# Fitting an antibody to an HxlR-type helix-turn-helix protein

This site asks a binder to pair with scattered charges, most of them positive, while covering hydrophobic side chains and satisfying exposed backbone groups. It belongs to an HTH hxlR-type domain-containing protein from Actinomycetes, and the binder is an antibody Fv. Every structure and outcome here is predicted, and none is measured.

Target: MSAYAARFLSVPAVLKTHKWSALAIGAMEEGPQRFGALQRRPEGVSPKVLTSTLRRLEEKGFVDRTVYPAVPLHVEYSLTDLGRSVAQPLAHLRLWVENHVDEIAQA

Starting antibody: VH: QITLKESGPTLVKPTQTLTLTCTVSGFSLTEYSVHWIRQPPGKALEWLGVIGGTGNTEYNAAFMSRLTITKDNSKNQVVLTMNNMDPVDTATYYCARDVNDLLILEYWGQGTLVTVSS VL: DIQMTQSPSSLSASVGDRVTITCKASQDIRKYLAWYQQKPGKAPKLLIYDASNLLTGVPDRFSGSGYGTDFTFTISSLQPEDIATYFCQQYYSDPDTFGQGTKLEIK

Numbering runs sequentially along each chain. Antibody residues are marked heavy or light, and unmarked residues belong to the target. Each step is compared with the template, the best design so far.

## Heavy Y32V and heavy N100F

Problem. Heavy Tyr32 hydrogen-bonds to Arg34, and heavy Asn100 rests against Phe35. Is binding predicted to improve with these mutations?

Solution. No, it stays about the same, and the template stands. Heavy Val32 has no steady partner, while heavy Phe100 only grazes Phe35 and its surroundings. The added bulk apparently finds little useful packing.

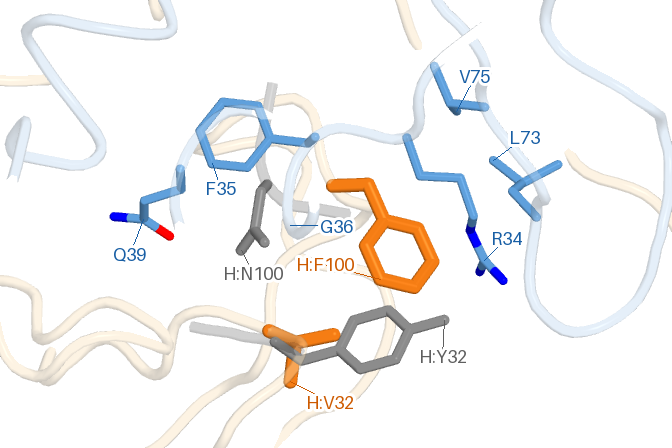
Heavy Y32V and N100F near Arg34 and Phe35, with old side chains gray, new ones orange and target residues blue. Here and below, any dashes link polar atoms that lie close in one sampled model; some don't hold up in repeat predictions, and the text doesn't count them.

## Heavy Y107K

Problem. Heavy Tyr107 lies against Pro72. Would the lysine variant be preferred over the template?

Solution. No, neither is predicted to bind better, so tyrosine stays. Heavy Lys107 makes no lasting contact. The ring may be dispensable, or hydrogen bonds gained elsewhere may compensate.

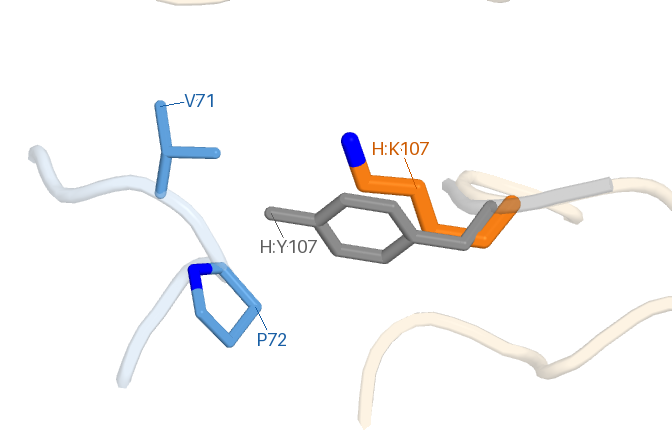
Heavy Y107K beside Val71 and Pro72.

## Heavy G52S

Problem. Heavy Gly52 just brushes Gln39 and Pro47. Is serine a gain, a loss or neutral for predicted binding?

Solution. Neutral, and it is not kept. Heavy Ser52 hydrogen-bonds to Gln39 and meets Pro47, but heavy Asn56 loses Gly44, perhaps cancelling the benefit.

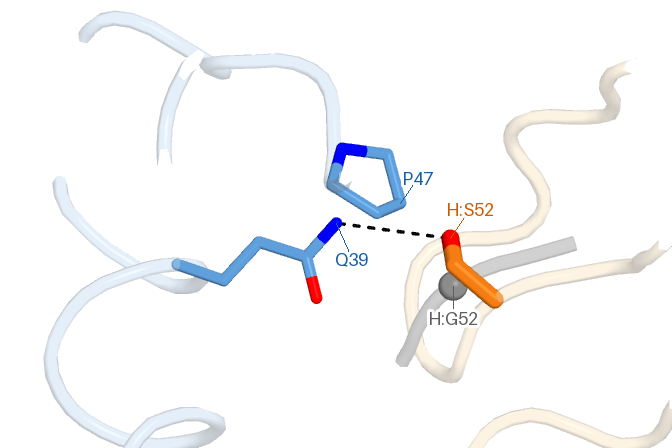
Heavy G52S beside Gln39 and Pro47.

## Light Y32Q and light D94E

Problem. Light Tyr32 leans on Arg55, and light Asp94 forms a salt bridge with Lys48. Would skipping this pair mean missing a better binder?

Solution. No, predicted binding declines, and the pair is dropped. The complex cannot be modelled reliably, so contacts cannot explain the result.

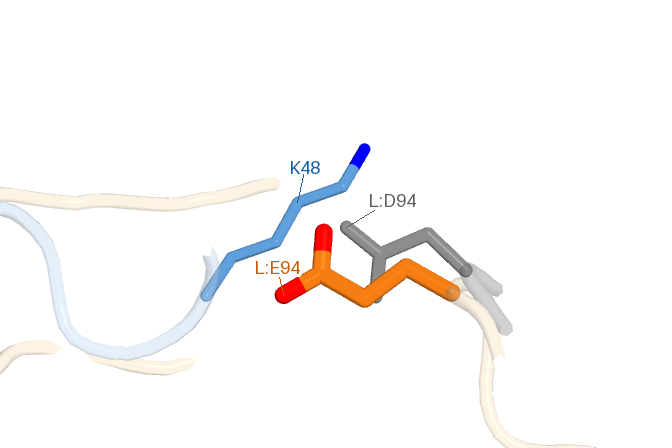
Light D94E with Lys48.

## Heavy E106Y

Problem. Heavy Glu106 touches Pro72 and Leu73 and hydrogen-bonds to the Leu73 backbone. Would you expect tyrosine to loosen the antibody's hold?

Solution. No, the modelled hold is about the same, and glutamate stays. Heavy Tyr106 finds no steady partner, and heavy Asp101 loses its salt bridge with Arg65. New packing between heavy Leu102 and Val75 may help offset this.

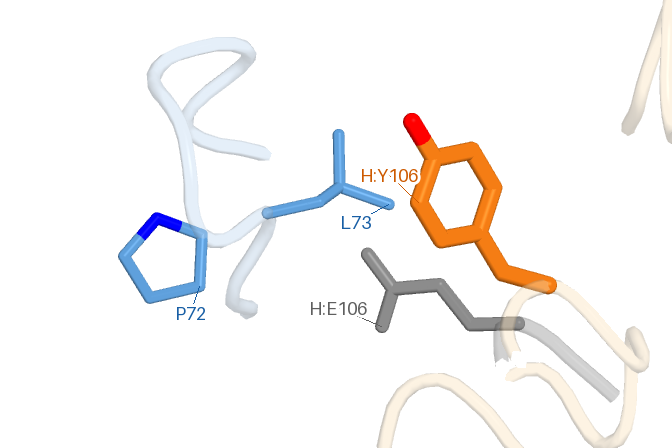
Heavy E106Y near Pro72 and Leu73.

## Heavy T54N and light Y32E

Problem. Heavy Thr54 sits against Gln39 and Arg40, and light Tyr32 against Arg55. If we make both mutations, do we lose affinity?

Solution. No, predicted affinity holds about level, and the template is unchanged. Heavy Asn54 trades Arg40 for a hydrogen bond to the Val45 backbone, and light Glu32 forms a salt bridge with Arg55. These polar contacts may only repay the cost of shedding water.

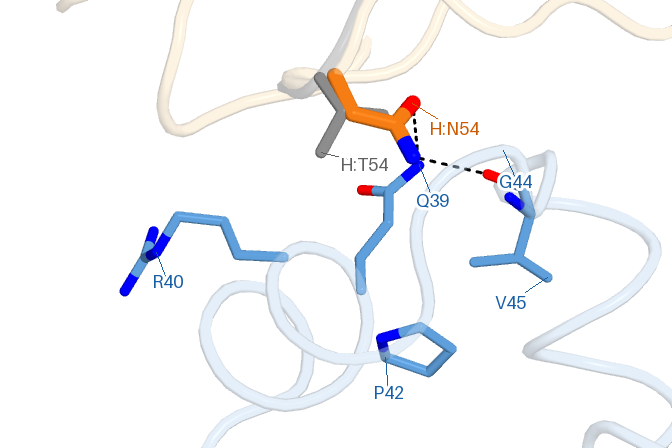
Heavy T54N among Gln39, Arg40 and Val45.

## Heavy S33N and heavy N100G

Problem. Heavy Ser33 in CDR-H1 grazes Pro47, and heavy Asn100 in CDR-H3 contacts Phe35. Does the antibody bind better with this pair?

Solution. Yes, it is predicted to, and both mutations enter the template. The new residues touch Phe35 only faintly, but the backbones of heavy Thr30 and heavy Asp101 gain hydrogen bonds to Arg40 and Thr51, respectively. Glycine may let the loop settle differently, though neither mutation is tested alone.

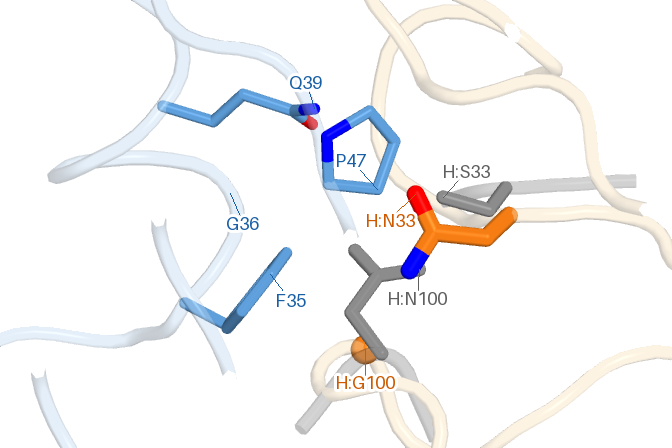
Heavy S33N and N100G around Phe35, Gly36 and Pro47.

## Heavy E58D

Problem. Heavy Glu58 in CDR-H2 hydrogen-bonds to Ser46 and lies along Lys48. Would aspartate be preferred for engaging the target?

Solution. Yes, computed binding is better, and this variant becomes the template. Heavy Asp58 keeps both contacts and adds a hydrogen bond to the Lys48 backbone, while heavy Val50 reaches Pro47. The shorter side chain probably seats its carboxylate better at the start of the helix, where backbone NH groups need partners.

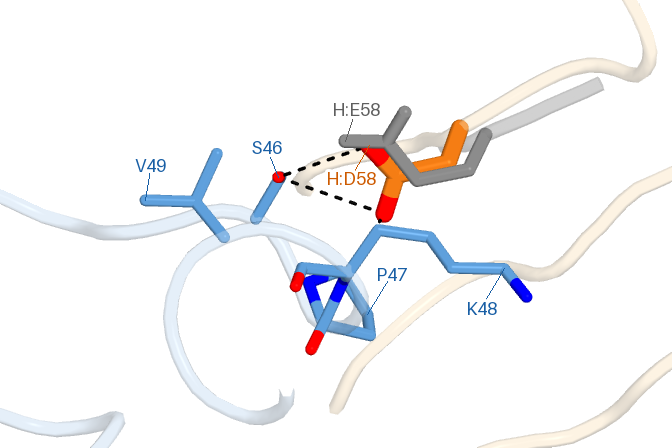
Heavy E58D beside Ser46, Pro47 and Lys48.

## Heavy G52D and light K31R

Problem. Heavy Gly52 skims Gln39 and Pro47, and light Lys31 scarcely reaches Glu58. Should the pair be labelled gain, loss or neutral?

Solution. A predicted loss, so the template stands. Heavy Asp52 hydrogen-bonds to Gln39, but heavy Gly53 loses its own bond there. Light Arg31 pairs with Glu58 yet sits near the positive Arg65. Either trade could be responsible.

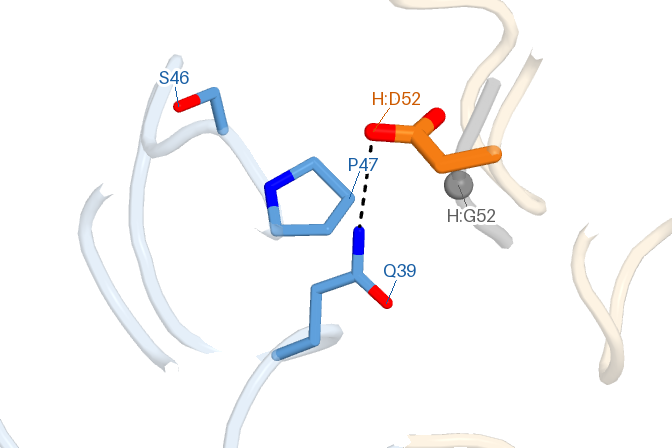
Heavy G52D near Gln39, Ser46 and Pro47.

## Heavy D58P and light K31D

Problem. Heavy Asp58 hydrogen-bonds to Ser46 and the Lys48 backbone, while light Lys31 brushes the target's Glu58. Would leaving out this variant cost us a better binder?

Solution. No, predicted binding is far worse, and it is discarded. Heavy Pro58 still touches Lys48 but makes neither hydrogen bond, and light Asp31 has no steady contact. The missing bonds are a likely cause, although the light mutation may contribute.

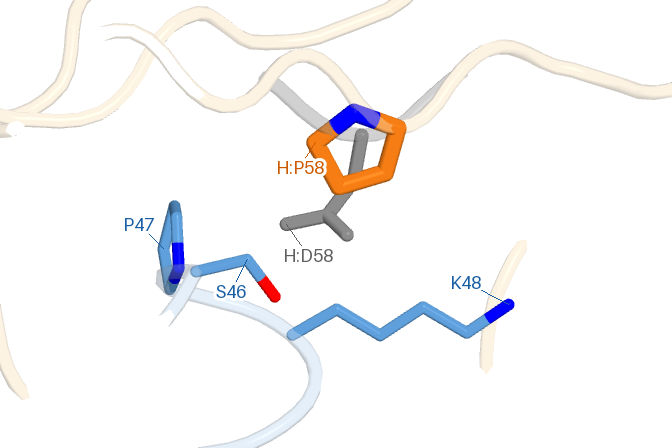
Heavy D58P beside Ser46 and Lys48.

## Heavy N33V and heavy L102N

Problem. Heavy Asn33 grazes Phe35, Gln39 and Pro47, while heavy Leu102 rests on Pro47, Lys48 and Thr51. Would you expect these mutations to loosen the hold?

Solution. No, the modelled hold tightens, and both join the template. Heavy Val33 and heavy Asn102 press against Phe35, and the asparagine hydrogen-bonds to Thr51 and the Pro47 backbone. Backbone-to-backbone bonds also form from heavy Val99 to Val75 and from heavy Gly100 to Phe35. The pair seems to suit a patch that mixes an aromatic ring with polar groups, but the credit cannot be divided.

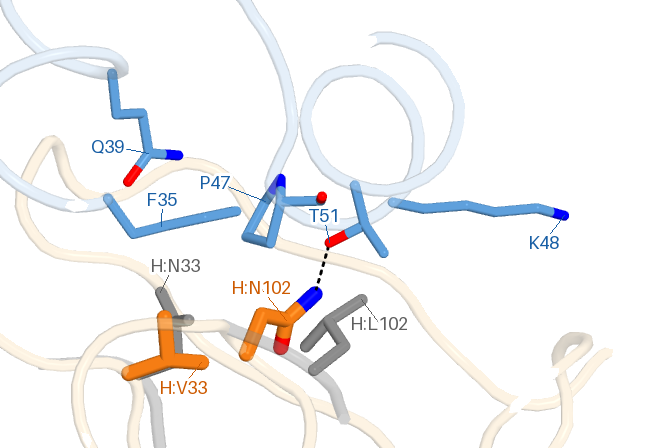
Heavy N33V and L102N around Phe35, Pro47 and Thr51.

## Heavy R97L and light Y92D

Problem. Heavy Arg97 skims Pro72 and Leu73. Light Tyr92 lies against Arg55 and hydrogen-bonds to it through its own backbone. Do these mutations cost affinity?

Solution. Yes, predicted affinity falls, and neither is kept. Heavy Leu97 has no steady contact, light Asp92 hardly meets Arg55, and the backbone bonds to Val75 and Phe35 vanish. An opposite charge may be a poor substitute for ring packing, or the heavy mutation may reshape CDR-H3.

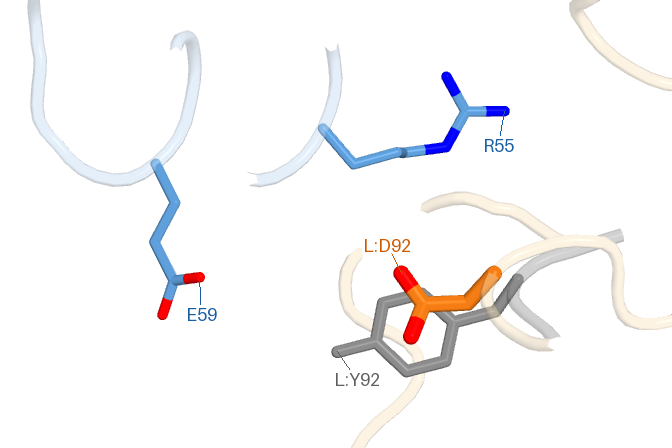
Light Y92D near Arg55 and Glu59.

## Heavy I104V

Problem. Heavy Ile104 nestles against Leu73. Does the antibody bind better with valine?

Solution. No, computed binding is worse, so isoleucine stays. One carbon smaller, heavy Val104 loses steady contact with Leu73, and the backbone bonds to Val75 and Phe35 disappear. That hydrophobic contact probably helps position the loop.

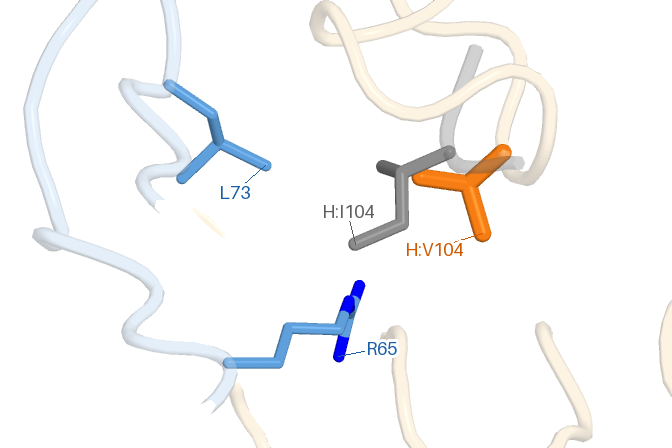
Heavy I104V with Arg65 and Leu73.

## Heavy N56Y and heavy L103D

Problem. Heavy Asn56 contacts Val45 and Ser46, and heavy Leu103 contacts Thr51. Would this variant be preferred over the template?

Solution. No, the template is predicted to bind better and remains. Heavy Tyr56 extends to Gly44, and heavy Asp103 exchanges Thr51 for a salt bridge with Lys48. These gains apparently fail to cover the lost hydrogen bonds to Gln39, Val75 and Phe35.

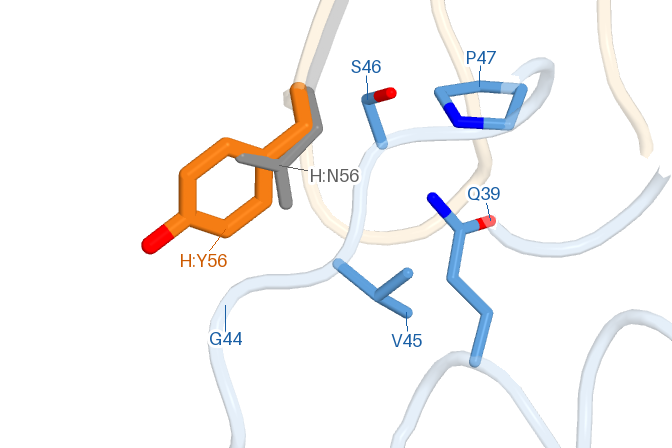
Heavy N56Y along Gly44, Val45 and Ser46.

## Heavy V50L

Problem. Heavy Val50 sits against Pro47. Is leucine a gain, a loss or neutral?

Solution. A predicted loss, so valine is retained. Heavy Leu50 still meets Pro47, but heavy Asn56 loses Val45 and heavy Val99 loses its backbone bond to Val75. The larger side chain may nudge the partners out of alignment.

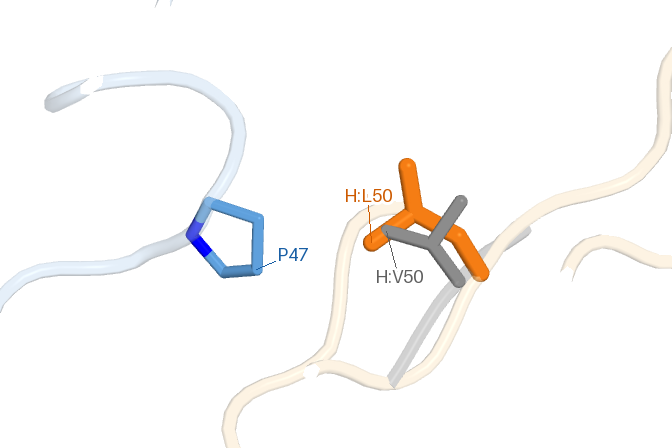
Heavy V50L beside Pro47.

## What this target wants

The best design carries heavy S33V, E58D, N100G and L102N with an unchanged light chain. Its interface is modelled confidently, and it is predicted to bind far better than the start.

Final antibody: VH: QITLKESGPTLVKPTQTLTLTCTVSGFSLTEYVVHWIRQPPGKALEWLGVIGGTGNTDYNAAFMSRLTITKDNSKNQVVLTMNNMDPVDTATYYCARDVGDNLILEYWGQGTLVTVSS VL: DIQMTQSPSSLSASVGDRVTITCKASQDIRKYLAWYQQKPGKAPKLLIYDASNLLTGVPDRFSGSGYGTDFTFTISSLQPEDIATYFCQQYYSDPDTFGQGTKLEIK

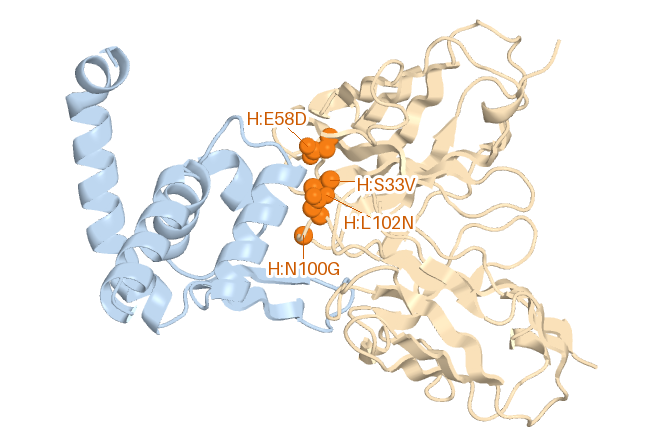
The final complex, with the target pale blue, the antibody pale orange and side chains that differ from the start as orange spheres.

The predictions favor a short acid at heavy 58 to meet Ser46 and the Lys48 backbone. Around Phe35, they favor valine at heavy 33, glycine at heavy 100 and asparagine at heavy 102, though each arrives with a second mutation. Hydrophobic contacts call for a close match in size, with valine at heavy 50 against Pro47 and isoleucine at heavy 104 against Leu73. Salt bridges from heavy Asp101 and light Asp50 to Arg65, and from light Arg30 to Glu59, also line the interface, but those positions are never varied.

The predictions tolerate the substitutions tried at heavy 106 and 107, and no variant with an added salt bridge comes out ahead. They argue against mutations that strip the hydrogen bonds from heavy 58 or pull the CDR-H3 backbone away from Phe35 and Val75.